An arginine on a helix of the target, an aspartyl/asparaginyl/proline hydroxylase domain-containing protein, pairs with two acidic side chains of a 67-residue minibinder at once. Nearby, the site offers lysines, aromatic rings and loops of mixed polarity. Every structure and outcome here comes from prediction, not measurement.

The target sequence is: MSFYKIEPFWDDEYKHLEYINEPFNDSESVKKWLAMGFQNKICGDMCDMRSRQPSWNNKIIEYFESKGWADVGTSYYRMSPGTVMPLHSDLYRAYVKKFGLEDKKHTIRRALVLLEDWQPGHYLDCMGQAFVHWKAGDIVEWAYDTPHTAANIGMTNRYTLQVTGHLE

The starting binder sequence is: SRFNFFRRREPMDDADRRETKEFIDILERALREAIAAGDRPRARLVRQFLDGAKRDYASGELTFANN

In silico complex, binder last:
């Protein structure tokens, strides 16, 4: 896990994308969460990027390509107040299949680009390390099979950008 | 190699379709149980996941939600 920063060169276009509730396709995690009795909204909203993306989205992709990431993709995420993402590790099912990474999952990297300054009640935990008080442009990066959780117990939407790629 | 996340989906193969259908069946059973128990918060959560699974199944594409 790595923590680093970039200049927050973007505008607020990420707030005006078309968000839909995430159709979370990890059935084993969903079965587990339902058995545990969570009463909050589980999973936030993600963008269907088929018709629109921020004008600066390619600059994010170029940055991660410059770090040596291949097949770089972006996904905008919104968590409304009261939303939780319970503890899980990502499966990368569609990503692995699309890029033929079944025997190379250990090369997969994910970064969370924190798009705006932290607001009270916004939360991220990655590998047992808590992240609050972040600034726009802060980045949390993790390797494949990293346990993480997120929550919004604040009064405002929590906006983040997920970036996925792989190393050689 | 630039990946366009406009298509944050991957076409389902036959195994994906079977798994998604099985998941829908599990969720429909869980919904009936939650309704019978009068557990409204649980029924709402199960409906949320059921709607998502049905969208993927109808579209024939997996969402990259686990990326």

That arginine is target R93, and its partners, D16 and E19, sit on binder helix 1. A second helix, two strands and several loops complete the binder's side of the interface. Each mutant is made from the running best, initially the starting design, and replaces it only by ranking higher.

Relative to the running best, R55L with D56F seems, in the model, to disfavor complex formation. On helix 2, binder R55 hydrogen-bonds to the backbone of target N21, while binder D56 grazes target P23 and N25. The mutant cannot be placed reliably. Leucine cannot supply that hydrogen bond, but either change could be responsible.

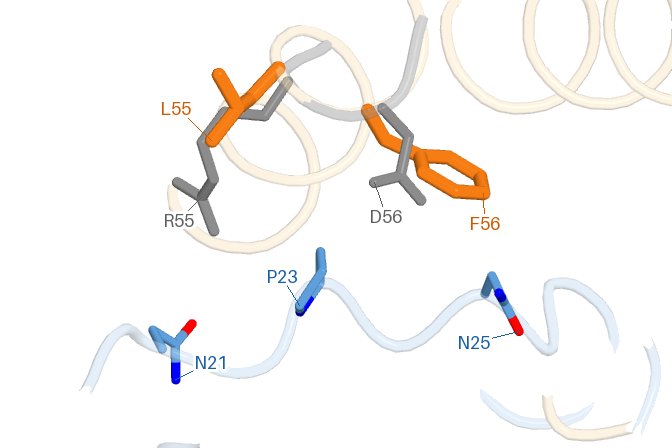
R55L and D56F are laid onto the earlier pose, with old side chains gray, new ones orange, and target N21, P23 and N25 blue. These views use one predicted model apiece and draw its polar contacts as dashes; a bond that most other predictions lack is treated as absent in the text.

What I26T with L62R produces is essentially unaltered predicted binding. On helix 1, threonine rests against target K31 as isoleucine does. On strand 2, the new arginine turns a glancing contact with target N25 into packing and a hydrogen bond to its backbone, but brings positive charge near target R93. Gain and penalty may cancel.

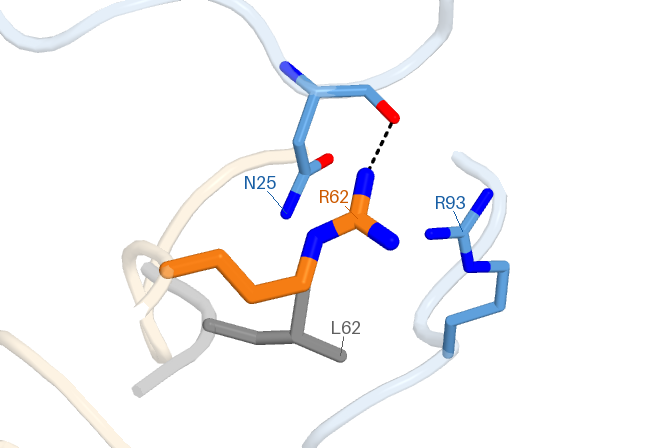
L62R is shown with target N25 and R93.

Once E10V and F64W are in the sequence, affinity is expected to be higher, and both are carried forward. On strand 1, valine keeps the glutamate's contacts with target A94, K97 and K98, plausibly because lysine's hydrocarbon stem suits a nonpolar neighbor. In the loop after strand 2, tryptophan retains target A94 but gives up the phenylalanine's contacts with target Y95 and K98. Elsewhere, binder F49 gains target F24. Neither change can be credited alone.

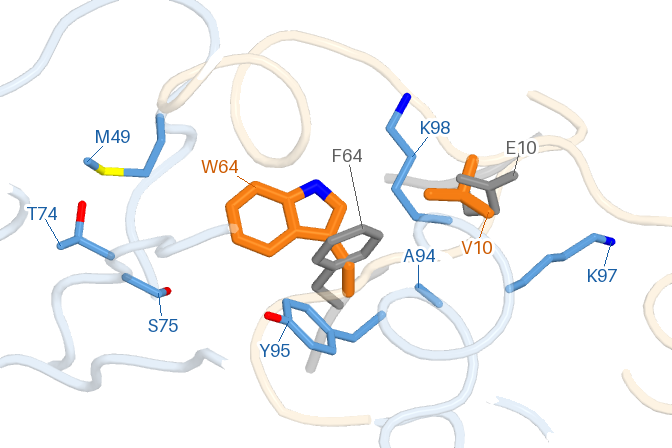
E10V and F64W are shown with target residues including A94, Y95, K97 and K98.

With R9Q in place, computed binding stays about level. Binder R9, on strand 1, lies against the like-charged target R50, whereas glutamine makes no lasting contact. Relief from repulsion may be offset by lost packing.

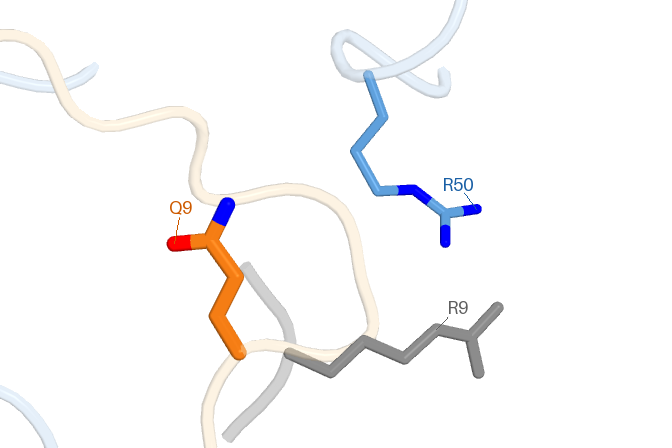
R9Q is shown with target R50.

Relative to the running best, V10Y with L62E is predicted to disfavor complex formation. Both original strand residues lean on target A94 and K97, and the mutant has no dependable bound arrangement. Tyrosine may be too bulky, or glutamate a poor substitute for leucine's nonpolar surface despite the positive charges nearby.

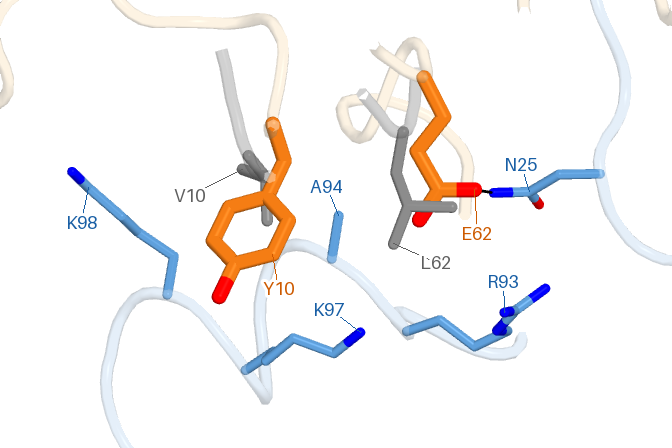
V10Y and L62E are shown with target N25, R93, A94, K97 and K98.

What R7D with Q48E produces is much the same modelled binding. In the binder's opening loop, aspartate settles against the oppositely charged target R50, which the arginine only brushes. On helix 2, glutamate loses the glutamine's packing against target N21 and its hydrogen bond to the backbone of target I42, perhaps because a carboxylate cannot donate one. The effects may balance.

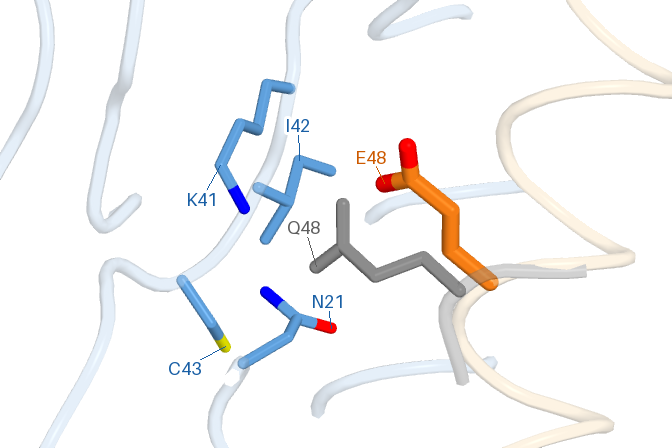
Q48E is shown with target N21, K41, I42 and C43.

Once G52Y and T63V are in the sequence, predicted affinity is lower. Binder G52, on helix 2, skims target P23. Binder T63, on strand 2, rests on that proline and hydrogen-bonds through its backbone to target N25. The mutant's placement is uncertain, but a ring in place of glycine could crowd this target loop, and losing threonine's hydroxyl could also matter.

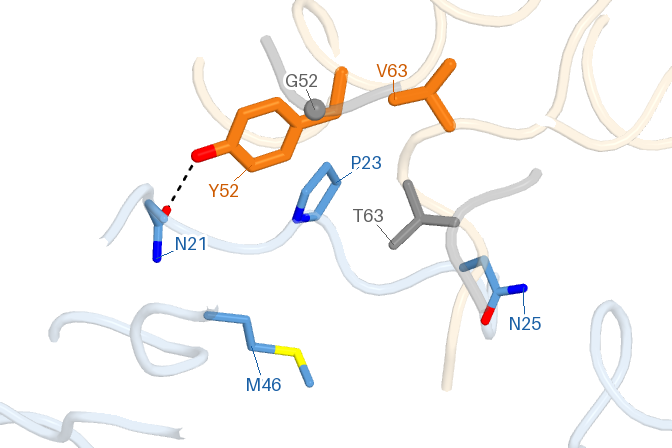
G52Y and T63V are shown with target N21, P23, N25 and M46.

With R7L and F49Y in place, computed binding falls. Binder R7 has only marginal contacts, whereas binder F49, on helix 2, nestles among target F24, V30, I42 and C43. No trustworthy structure of the complex emerges. The cost of burying a hydroxyl in this nonpolar patch is a likely explanation, although F49Y is not tested alone.

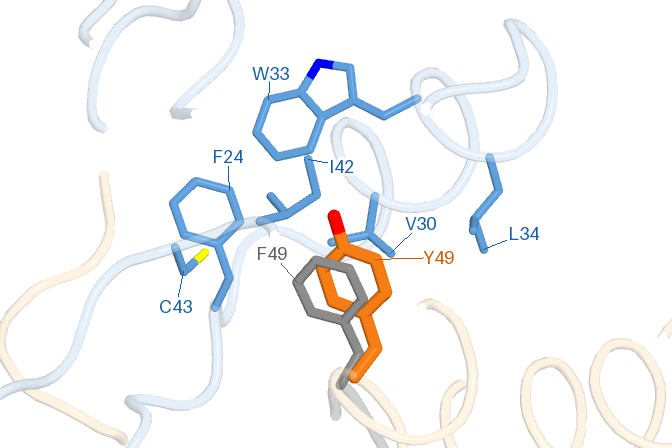
F49Y is shown with target F24, V30, W33, L34, I42 and C43.

Relative to the running best, F5M with N66H seems to leave modelled complex formation largely unaffected. Both are loop changes. Methionine keeps the phenylalanine's contact with target G73 but loses target K98 and F99. Histidine gives up the asparagine's hydrogen bond to target E22 while adding target C43, M46 and Y77 as neighbors. Touching more residues need not improve a design.

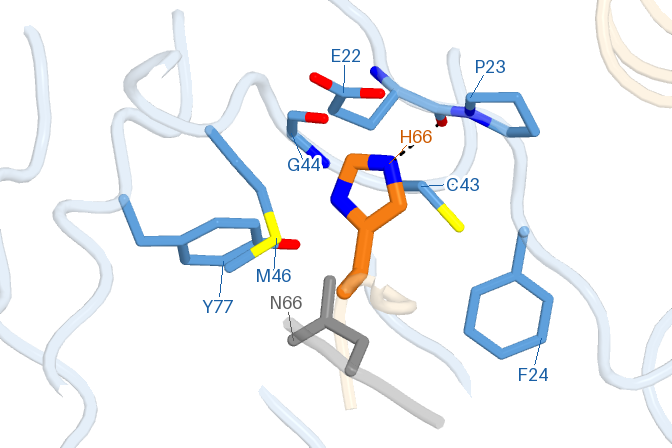
N66H is shown with target residues including E22, F24, C43, M46 and Y77.

What R8L with I26Y produces is much tighter predicted binding, and this mutant becomes the running best. In the opening loop, arginine hardly reaches target K98, while leucine packs against it, plausibly helped by the removal of a like charge. On helix 1, tyrosine keeps the isoleucine's contact with target K31 and offers a broader face to its stem. Binder S1 and F3 also gain contacts with target D71, so the loop may sit better overall. Each change's share is unknown.

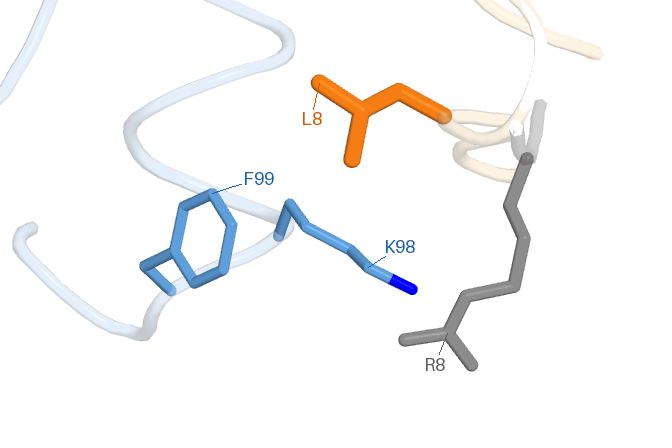
R8L is shown with target K98 and F99.

Once F3V and E19P are in the sequence, affinity is expected to be far lower. Binder F3, in the opening loop, contacts target D71, V72, G73, Y95 and F99, and binder E19 forms a salt bridge with target R93. The model cannot settle on a placement for the mutant. Valine probably covers less of the patch, while proline removes the charge and may distort helix 1.

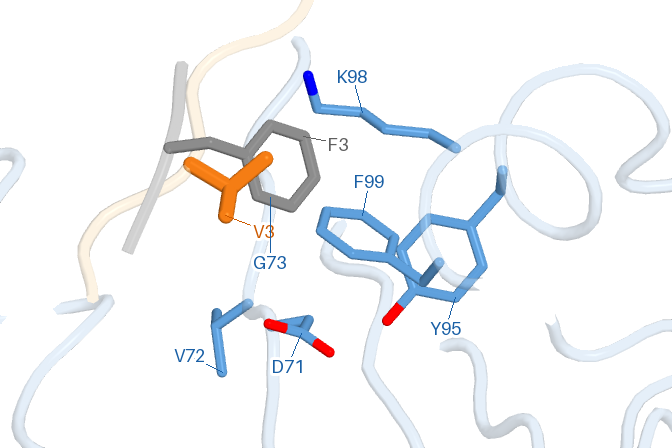
F3V is shown with target D71, V72, G73, Y95, K98 and F99.

With V46M and N67Y in place, modelled binding falls. On helix 2, methionine touches target L34 just as valine does. At the binder's tail, asparagine lies against target F24 and D90, but tyrosine only grazes target Y92, Y95 and R110. A displaced tail could explain the loss, as could extra bulk on the helix.

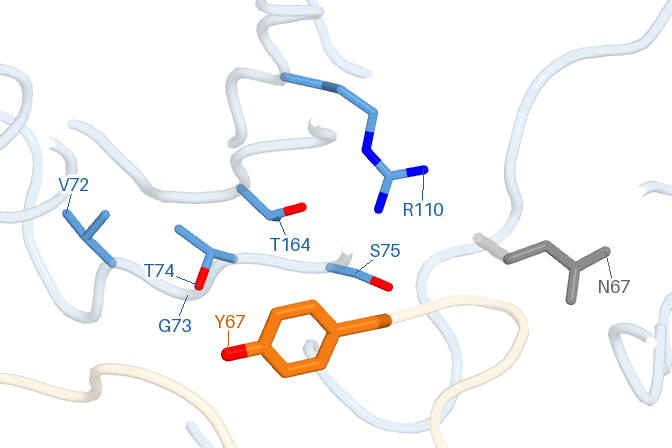
N67Y is shown with target residues including T74, S75, R110 and T164, with the old binder laid onto the new pose.

Relative to the running best, V46F with T63V is predicted to strongly disfavor complex formation. Phenylalanine still meets target L34, but binder R42 loses its packing there, hinting at crowding. At binder position 63, contact with target P23 gives way to a backbone hydrogen bond to target N25. These modest shifts do not fully explain so large a drop.

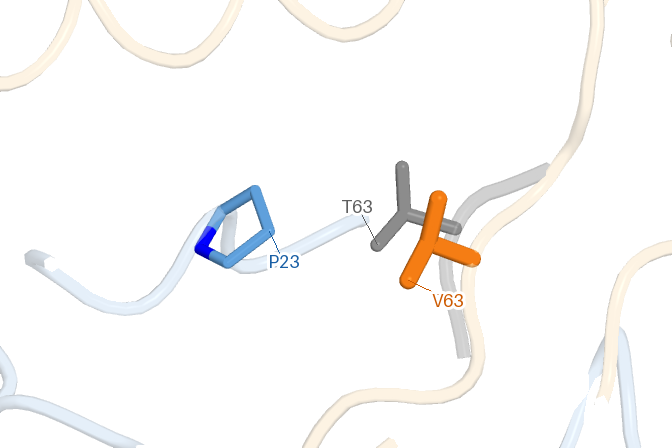
T63V is shown with target P23.

What D16N produces is weaker computed binding. The aspartate on helix 1 forms salt bridges with target R93 and K97, whereas asparagine manages only a hydrogen bond to the lysine. Because this lone change nearly preserves shape, it points to negative charge as the useful property.

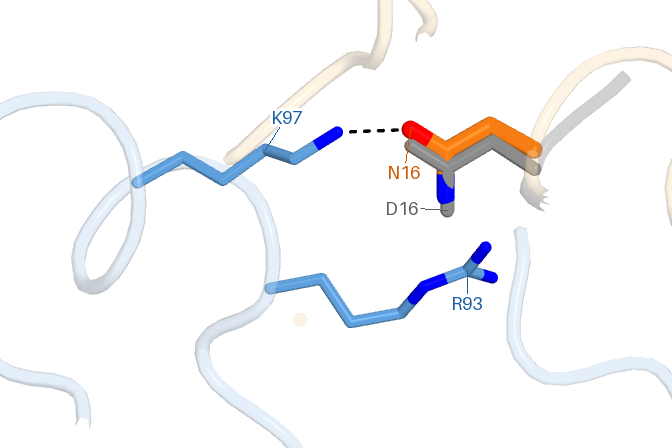
D16N is shown with target R93 and K97.

Once F6N and A65L are in the sequence, predicted affinity is roughly unchanged. In the opening loop, phenylalanine leans on target M49 and R50; asparagine keeps the former and hydrogen-bonds to target Q53 and T74. In the tail, leucine reaches target Y95, where alanine has only faint contacts elsewhere. Hydrogen bonds lost by binder S1, F3 and N66 may offset these gains.

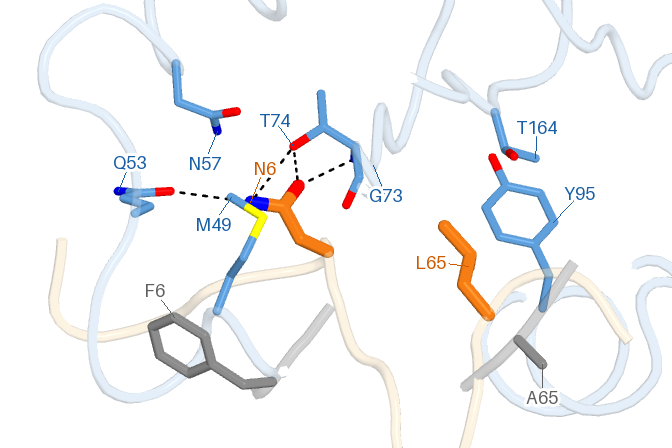
F6N and A65L are shown with target residues including M49, Q53, T74 and Y95, with the old binder laid onto the new pose.

With R55K and L62F in place, modelled binding stays about level. In the running best, binder R55 only brushes target N21 and P23, so lysine's lack of stable contact probably costs little. On strand 2, phenylalanine keeps target R93 and trades the leucine's contacts with target A94 and K97 for target N25, apparently an even exchange.

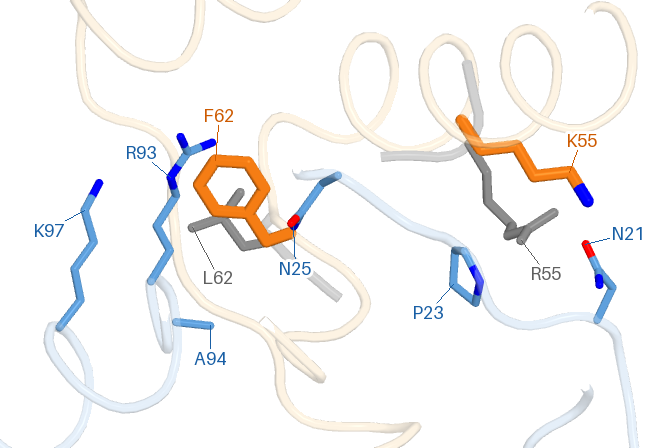
R55K and L62F are shown with target N21, P23, N25, R93, A94 and K97.

Relative to the running best, Q48H seems, in the model, to favor complex formation, and it is kept. On helix 2, histidine preserves the glutamine's hydrogen bond and packing with target N21, drops the bond to the backbone of target I42, and adds contact with target P23. Its advantage may be a flat ring that can both hydrogen-bond and rest against proline, neither of which the earlier glutamate does.

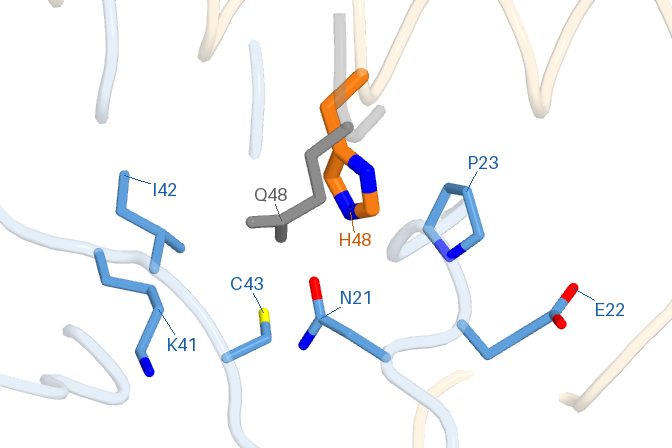
Q48H is shown with target N21, E22, P23, K41, I42 and C43.

The best design overall carries R8L, E10V, I26Y, Q48H and F64W, ranks far above the start, and has a confidently predicted interface. Its sequence is: SRFNFFRLRVPMDDADRRETKEFIDYLERALREAIAAGDRPRARLVRHFLDGAKRDYASGELTWANN

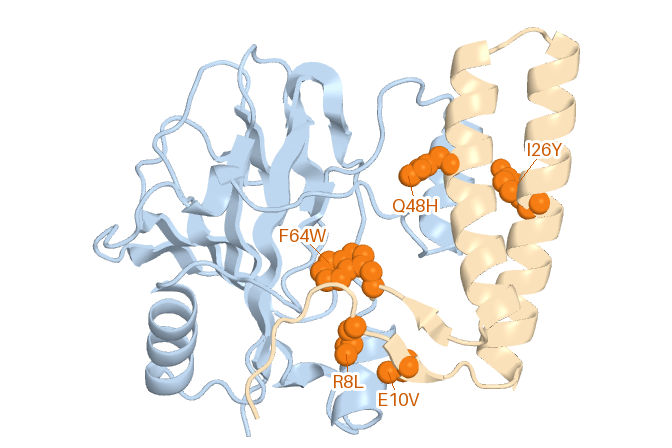
The final complex is shown with the target pale blue, the binder pale orange, and side chains that differ from the start as orange spheres.

The predictions favor a binder that meets both parts of the target's basic side chains. Acids at binder positions 13, 16 and 19 pair with the charged tips of target R93 and K97, with the clearest evidence for binder D16. Nonpolar binder L8 and V10 cover target A94 and neighboring lysines, and binder Y26 lies along target K31. Binder W64 ends up against target M46 and S75. These four arrive in pairs, so their individual worth is uncertain.

On helix 2, the models favor histidine at 48 beside target N21 and P23, phenylalanine at 49 among target F24, V30 and I42, and compact valine at 46 against target L34. In the opening loop, they favor phenylalanine at 3 against target Y95 and F99. Binder positions 5, 6 and 9 tolerate the substitutions tried.

The predictions argue most directly against neutralizing binder D16. Paired changes also caution against shrinking binder F3, putting proline in helix 1, adding a hydroxyl at 49 or removing one at 63, placing bulky side chains at 10, 46, 52 or 67, making 62 acidic, and making 55 and 56 both hydrophobic.